The target is a Rieske domain-containing protein from Prolixibacteraceae.

Target sequence: MQKKNINRKSGYSGMKYLFFIALTFLMYSSCDEIDSEIPDVPVRIELNLNSPLYNDLTFPGNTMLLKNAGFGGIIVTCLTEGEHFAYDAACTHEILPSCQVEPTGLIGTCSCCSSEFQLFYSATPVKGPAAAPLKQYNISLVGNTLKIYN

Starting minibinder sequence: DEKEEIEKLFEKFKKEIEELNKKYPKTKSGNRIKAEISLEEYRGRPALKFAIEVYRKGEKEPKKKLPLMVSSKPELIEKIFEAFVQYFKKIAEQ

Computed backbone of the complex, before any changes:
């Protein structure tokens, strides 16, 4: 009298693993960082810091908005003497060139959603709804010329 | 005048920094943290210097974060101080 031990339930265990693997892949796909990014536009700007128009960028704590540069404008920060940062002024919550971040005293405020950003280092938001930092450009000071580029 | 107003801001911010240091003596990870302010001169104008010092375990010298030297209109300095305090609190959460 042979008891038939049915090991066929092990057979559909492979179906459970396929479902579990598929579920894991969905979780990994959900972790893809396909966040909307501020578009790359060509940037090559030179500012003469001896000019009255740009001399304020020689003073620590000053910021300036170049309204018609980059995707949504370019914010330039002088943090300390000779230390500058450059960001795209497009808000990271509403990524439109018309949603321009306006600088005041190392804080930038989005004209559309009122998000606030620290305008130094990586320009992280300090008040939502924005959750991502501003897009950053390369910047260097050569003599009295401030060069901003990507 | 602008100089007198900046000196008044210095005393106000000095007191606020003292309270900030009492409230947040350490980061979340346990490092001692301290905000500092001094009244200085920059290009012949009164200036406020801020810094955040973080004392990491086993290190003799603190790490300085956000070393600011600002010599601007009083209104602008108040906005810069707000940014400094927000950044200090962000560092304290680390």
């Amino acid at each position: 009298m042979q008891k038939k031990n049915i090991n066929r339930k092990s057979g559909y265990s492979g179906m459970k693993y396929l479902f579990f693997i598929a579920l894991t892949f969905l979780m990994y796909s959900s972790c893809d960082e396909i966040d909307s990014e501020i578009p790359d536009v060509p940037v090559r700007i030179e500012l003469n810091l001896n000019s009255p128009l740009y001399n304020d960028l020689t003073f620590p704590g000053n910021t300036m908005l170049l309204k018609n540069a980059g995707f949504g404008g370019i914010i330039v920060t002088c943090l300390t003497e000779g230390e500058h940062f450059a960001y795209d002024a497009a808000c990271t919550h509403e990524i439109l060139p018309s949603c321009q971040v306006e600088p005041t005293g190392l804080i930038g405020t989005c004209s559309c959603c009122s998000s606030e950003f620290q305008l130094f280092y990586s320009a992280t938001p300090v008040k939502g709804p924005a959750a991502a930092p501003l897009k950053q450009y390369n910047i260097s000071l050569v003599g009295n010329t401030l060069k901003i580029y990507n | 005048d602008e100089k007198e107003e900046i000196e008044k801001l210095f005393e106000k911010f000095k007191k606020e920094i003292e309270e900030l240091n009492k409230k947040y003596p350490k980061t979340k990870s346990g490092n001692r943290i301290k905000a500092e302010i001094s009244l200085e001169e920059y290009r012949g104008r009164p200036a406020l210097k801020f810094a955040i010092e973080v004392y990491r375990k086993g290190e003799k010298e603190p790490k300085k974060k956000l070393p600011l030297m600002v010599s601007s209109k009083p209104e602008l300095i108040e906005k810069i101080f707000e940014a400094f305090v927000q950044y200090f609190k962000k560092i304290a959460e680390q």

Every structure here is a model, and every effect on binding comes from a computed interface score rather than a measurement.

## Trial 1: Q86F

Q: What happens when Q86F puts an aromatic ring in place of a polar amide on the binder's second helix?

A: The variant scores below the starting design, which remains the reference, meaning the best design so far and the basis for the next swap. Both glutamine and phenylalanine rest against the target's V126. A hydrophobic ring might seem a natural match for valine, but it finds no additional partner, and the contacts do not explain the drop.

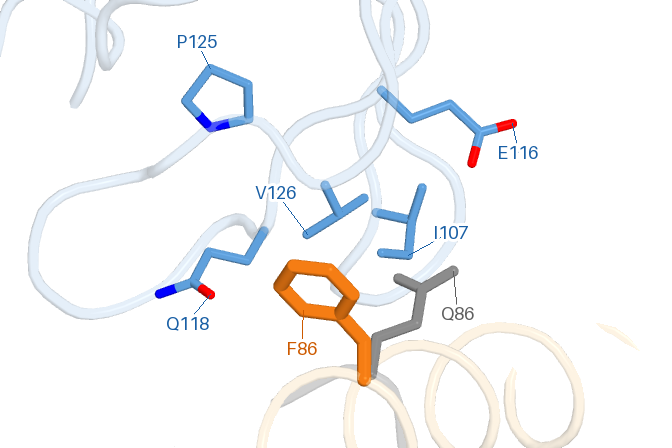
Q86F near target residues I107, E116, Q118, P125 and V126, with the old side chain in gray, the new one in orange and the target's residues in blue. In every panel, a dashed line is a polar contact in that particular model; only those that persist from model to model count as bonds in the text.

## Trial 2: K90Q

Q: One turn along the same helix, K90Q trades a positive charge for a neutral amide. How does the design fare?

A: It is expected to be a stronger binder and becomes the reference. The lysine hydrogen-bonds to the target's T124, in a loop, whereas the glutamine bonds to the target's Q118, on a strand. The binder's Y87 meanwhile loses its contact with Q118. Amides can both donate and accept hydrogen bonds, so the two glutamines may make a well-matched pair.

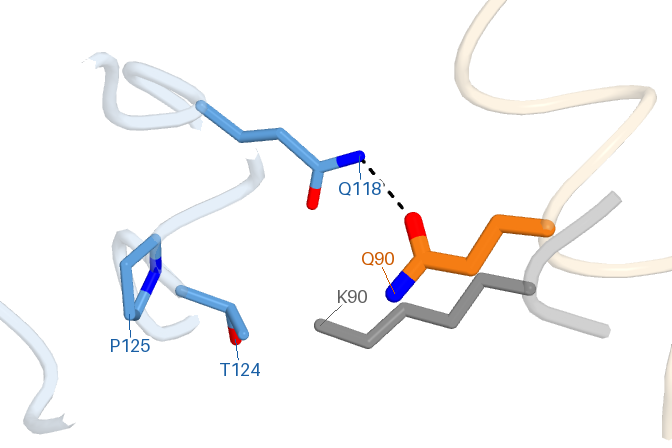
K90Q with target residues Q118, T124 and P125.

## Trial 3: Q86Y

Q: What does Q86Y, which brings a ring tipped with a hydroxyl, do on the second helix?

A: It scores about level with the reference and is not kept. Tyrosine lies against the target's V126, just as glutamine does. The binder's E82 also comes close to the target's E116, pairing like charges, though any cost of that cannot be separated from the effect of the ring.

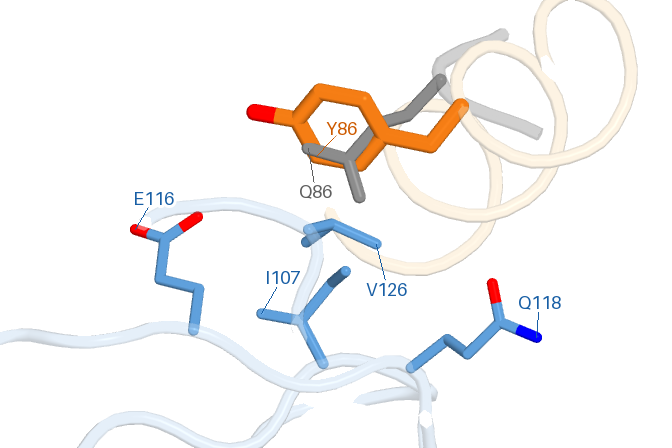
Q86Y with target residues I107, E116, Q118 and V126.

## Trial 4: L76H

Q: Earlier in the second helix, L76H replaces a hydrophobic side chain with a polar ring. What is the result?

A: The design is superior by the score, so H76 is carried forward. In the reference, leucine only grazes the target's N62 and G105, while histidine settles against the target's T104. A polar ring may suit this small, partly polar patch. Elsewhere, the binder's K73 meets the target's F59, and the binder's R43 loses its salt bridge to the target's E81, so the gain need not be purely local.

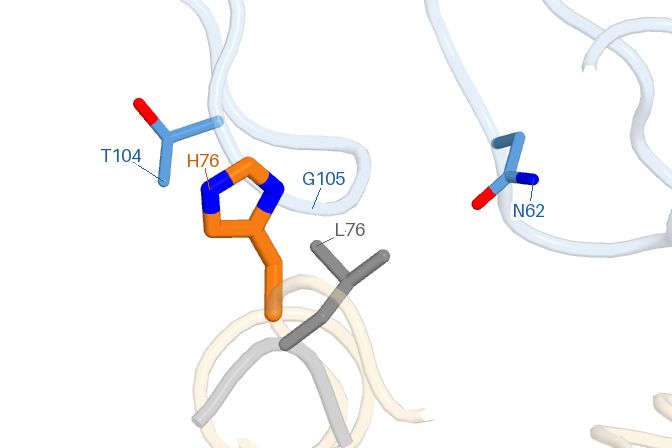
L76H with target residues N62, T104 and G105.

## Trial 5: Q90S

Q: Q90S keeps this helix position polar but shortens the side chain. How does that compare?

A: The variant is expected to be a much weaker binder, and Q90 stays. Glutamine hydrogen-bonds to the target's Q118, but serine makes no lasting contact with the target, probably because it cannot reach. The binder's K73 also leaves the target's F59, and a new hydrogen bond from the binder's S72 to the target's N62 does not make up the difference.

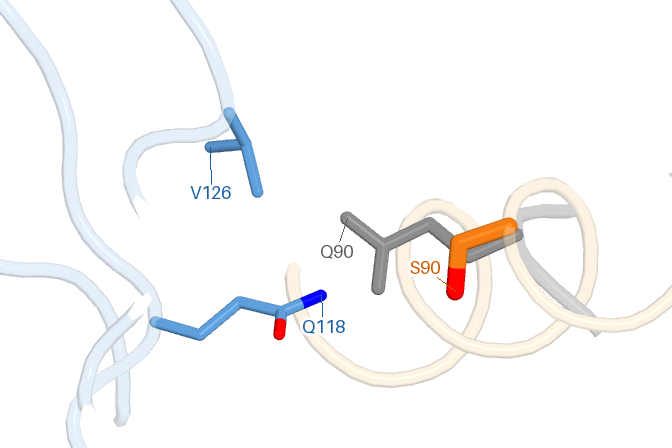
Q90S with target residues Q118 and V126.

## Trial 6: Q86A

Q: What follows when Q86A trims this helix side chain to a methyl group?

A: The score is essentially unchanged, and so the reference stands. Even alanine touches the target's V126, which suggests that the amide contributes little. Other contacts shift: the binder's R43, S72 and K79 engage the target's E81, N62 and I107 respectively, while the binder's K73 leaves the target's F59. A longer list of contacts does not guarantee a higher score.

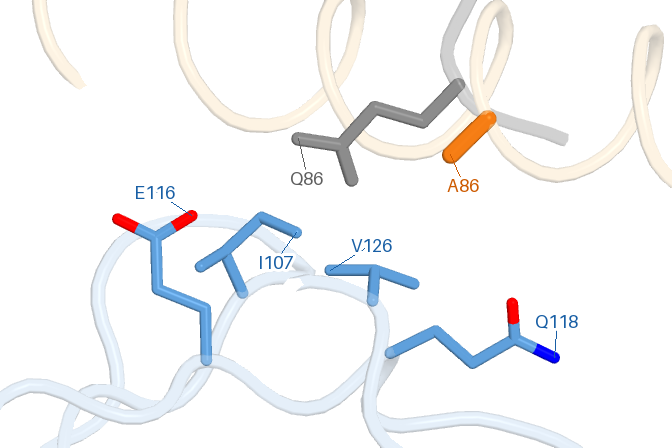
Q86A with target residues I107, E116, Q118 and V126.

## Trial 7: M69D

Q: On the binder's fourth strand, M69D exchanges a flexible, nonpolar side chain for a short acid. Where does this leave the design?

A: It scores below the reference and is set aside. Methionine only brushes the target's P60, whereas aspartate sits against it. Proline's ring offers a carboxylate neither a countercharge nor a hydrogen bond, so the acid may shed water without compensation. The contact between the binder's K73 and the target's F59 is lost as well.

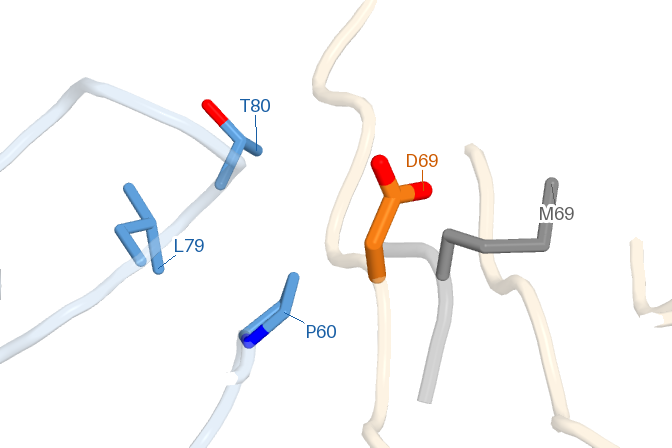
M69D with target residues P60, L79 and T80.

## Trial 8: L66F

Q: L66F enlarges a hydrophobic residue in the loop before the fourth strand. What is its effect?

A: The variant is far inferior by the score, so L66 is retained. Leucine nestles among the target's L79, F120 and Y121. Phenylalanine keeps L79 and F120 but loses Y121, suggesting that this patch selects for shape as well as hydrophobicity. Farther away, the binder's R43 regains its salt bridge with the target's E81, and the binder's K73 parts from the target's F59.

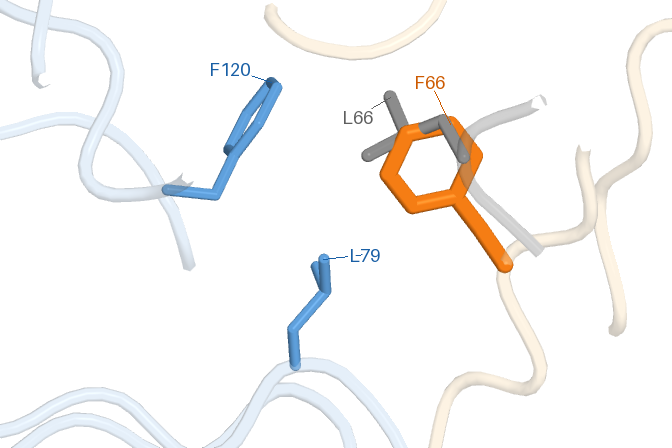
L66F with target residues L79 and F120, the old binder being laid onto the new pose.

## Trial 9: L66I/Q86K

Q: How does the design respond to L66I/Q86K, which places a leucine isomer in that loop and a positive charge on the second helix?

A: It scores far below the reference, and neither swap is kept. Beforehand, the binder's L66 contacts the target's L79, F120 and Y121, and its Q86 contacts the target's V126. Afterwards, the binder cannot be placed reliably on the target, so there are no new contacts to interpret. Isoleucine branches closer to the backbone and may fit the patch poorly, but the lysine could also be responsible.

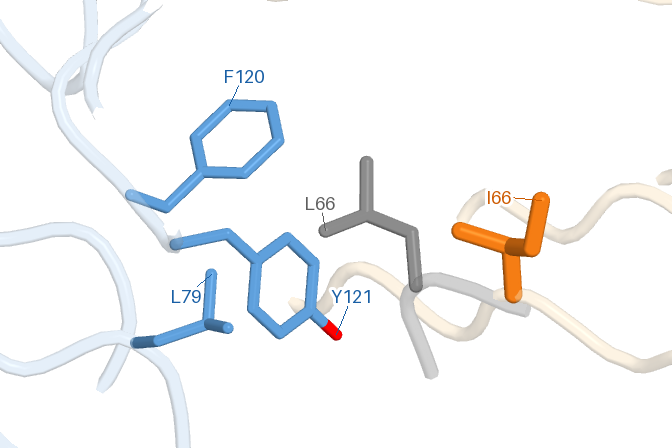
L66I with target residues L79, F120 and Y121.

## Trial 10: I80T/Q86F

Q: I80T/Q86F adds a small hydroxyl-bearing residue and an aromatic ring to the second helix. What do they do together?

A: The pair is expected to make a stronger binder, and both swaps enter the reference. Isoleucine lies against the target's G61, G105 and L106, with a hydrogen bond between its backbone and that of G105. Threonine keeps only the L106 contact but adds a hydrogen bond to that residue's backbone. Binder position 86 stays on the target's V126.

Elsewhere, the binder's Y42 gains contact with the target's F59 and E81, its R43 forms a salt bridge to E81, and its K73 leaves F59. The threonine's hydrogen bond is a plausible contributor, given that Q86F alone lowers the score in trial 1. That trial uses a different reference, however, and I80T is not tested alone, so the credit belongs to the pair.

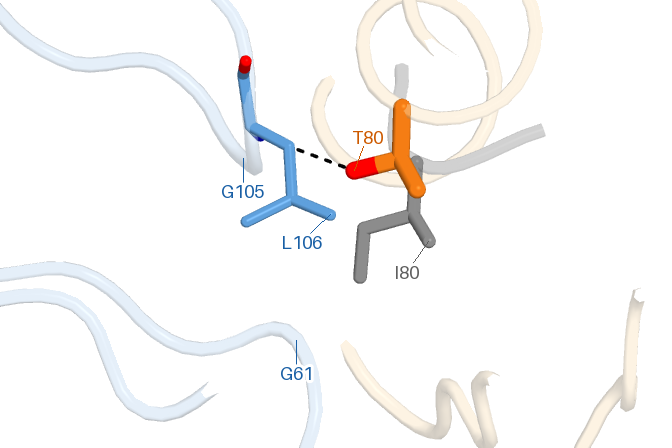
I80T with target residues G61, G105 and L106.

## Trial 11: K64L/V70T

Q: K64L/V70T removes a charge from the third strand and adds a hydroxyl to the fourth. How does this variant compare?

A: It roughly ties with the reference, and neither swap is adopted. Binder position 64 has no persistent target partner as either lysine or leucine. At position 70, valine and the similarly shaped threonine both just skim the target's P60, so the target probably sees much the same surface.

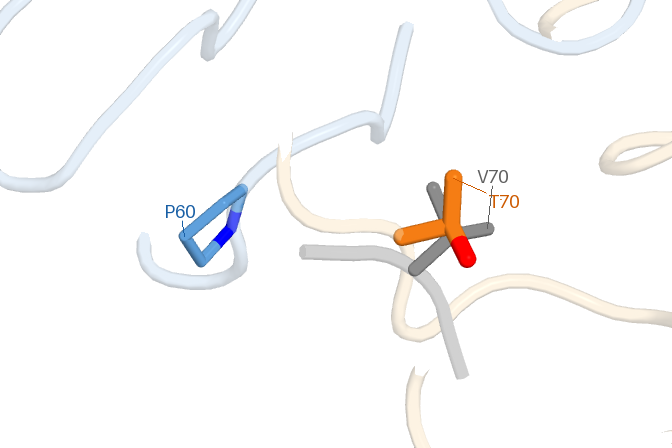
V70T, from the paired swap, with target residue P60.

## Trial 12: V70T

Q: What does V70T on the fourth strand do by itself?

A: Predicted binding is again about the same, and V70 remains. The contact with the target's P60 is marginal before and after. Read alongside trial 11, this suggests that K64L and V70T are each close to neutral, rather than cancelling one another.

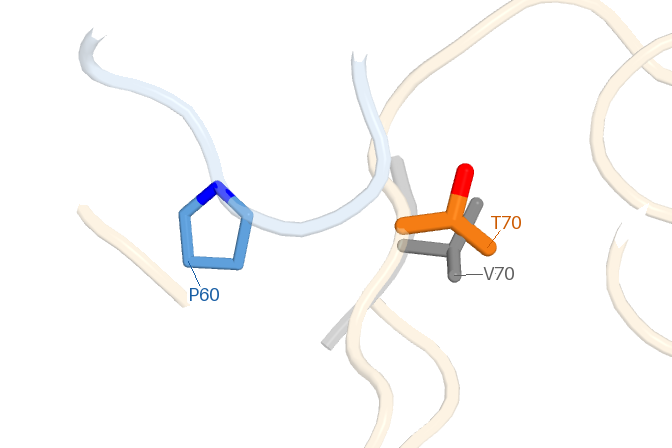
V70T with target residue P60.

## Trial 13: K79R/F86A

Q: On the second helix, K79R/F86A exchanges one positive residue for another and removes a ring. What comes of it?

A: The score hardly moves, so the reference keeps K79 and F86. Like lysine, arginine leans on the target's T104 and I107 and forms a salt bridge with its E116, and it adds a hydrogen bond to the target's T109. Alanine still reaches the target's V126, while the binder's E82 loses touch with I107. Both swaps may be neutral, or a gain may offset a loss.

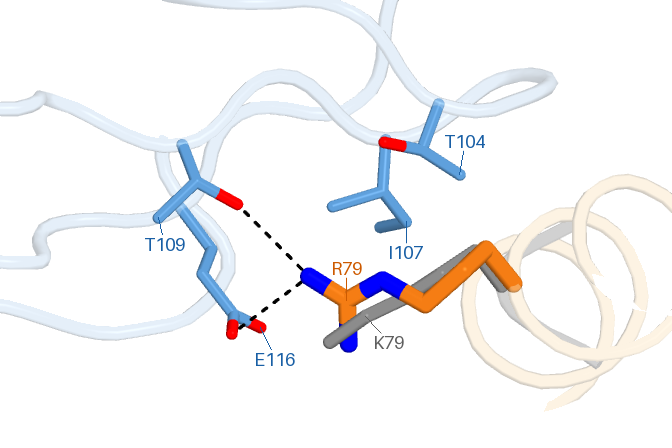
K79R with target residues T104, I107, T109 and E116.

## Trial 14: K79Q

Q: What if K79Q puts a neutral amide at that helix position?

A: The design is expected to be a weaker binder and is dropped. Glutamine preserves the contacts with the target's T104 and I107 but loses the salt bridge to its E116. New contacts from the binder's M69 and F86 to the target's P60 and P125, respectively, do not compensate. Since lysine and arginine both make the bridge, positive charge is probably what matters here.

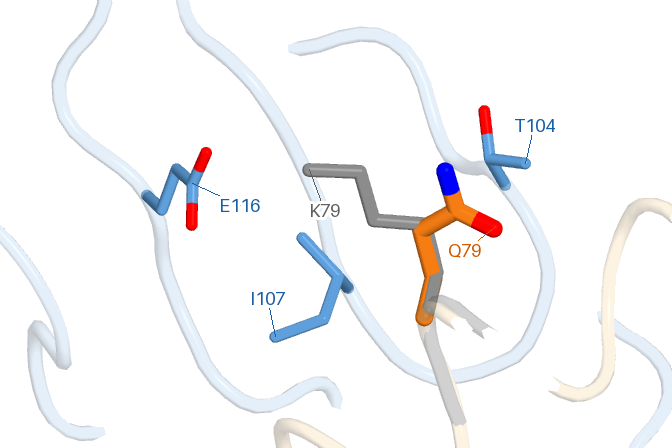
K79Q with target residues T104, I107 and E116.

## Trial 15: D1S/K64L

Q: D1S/K64L removes an acid at the binder's N-terminus and a base on its third strand. How does the design fare?

A: It scores above the reference, and both swaps are kept. Neither position holds a stable contact with the target before or after, so the contacts offer no explanation. K64L appears neutral in trials 11 and 12, which hints at D1S, but that swap is not tested alone.

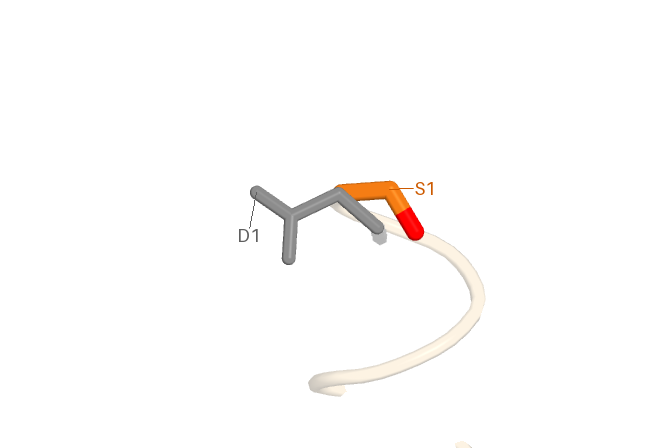
D1S, with no target residue near enough to be drawn.

## The resulting design

The best design overall comes from trial 15 and carries D1S/K64L/L76H/I80T/Q86F/K90Q. It scores far above the starting design, and its interface is modelled with confidence.

Final sequence: SEKEEIEKLFEKFKKEIEELNKKYPKTKSGNRIKAEISLEEYRGRPALKFAIEVYRKGEKEPKLKLPLMVSSKPEHIEKTFEAFVFYFKQIAEQ

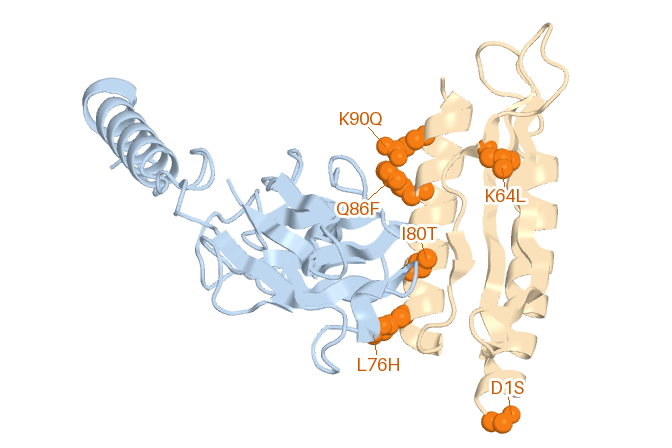
The whole final complex, with the target in pale blue, the binder in pale orange and the side chains that differ from the start as orange spheres.

## What this target wants from a binder

The predictions favor a hydrophobic core with polar contacts around it. The binder's L66, L68, A83 and Y87 together cover the target's L79, L106, I107, F120 and Y121. Of these binder positions only 66 is varied, and leucine is preferred there. The binder's Y42 and R43 engage the target's T58, F59, P60 and E81, and its S72 hydrogen-bonds to the target's N62, though no swap tests their importance.

Along the binder's second helix, the score favors histidine at 76 against the target's T104 and G105, and a positive side chain at 79 opposite the target's E116. Threonine at 80, bonded to the backbone of the target's L106, is favored in combination with phenylalanine at 86. Position 86 itself meets the target's V126 with large or small side chains and shows no consistent benefit from bulk. Glutamine is the best residue tried at 90, apparently because it reaches the target's Q118, although that bond is not among the final model's contacts.

The predictions argue most strongly against phenylalanine at binder position 66, the L66I/Q86K combination and a short serine at 90. They also disfavor aspartate at 69, beside the target's P60, and the loss of positive charge at 79.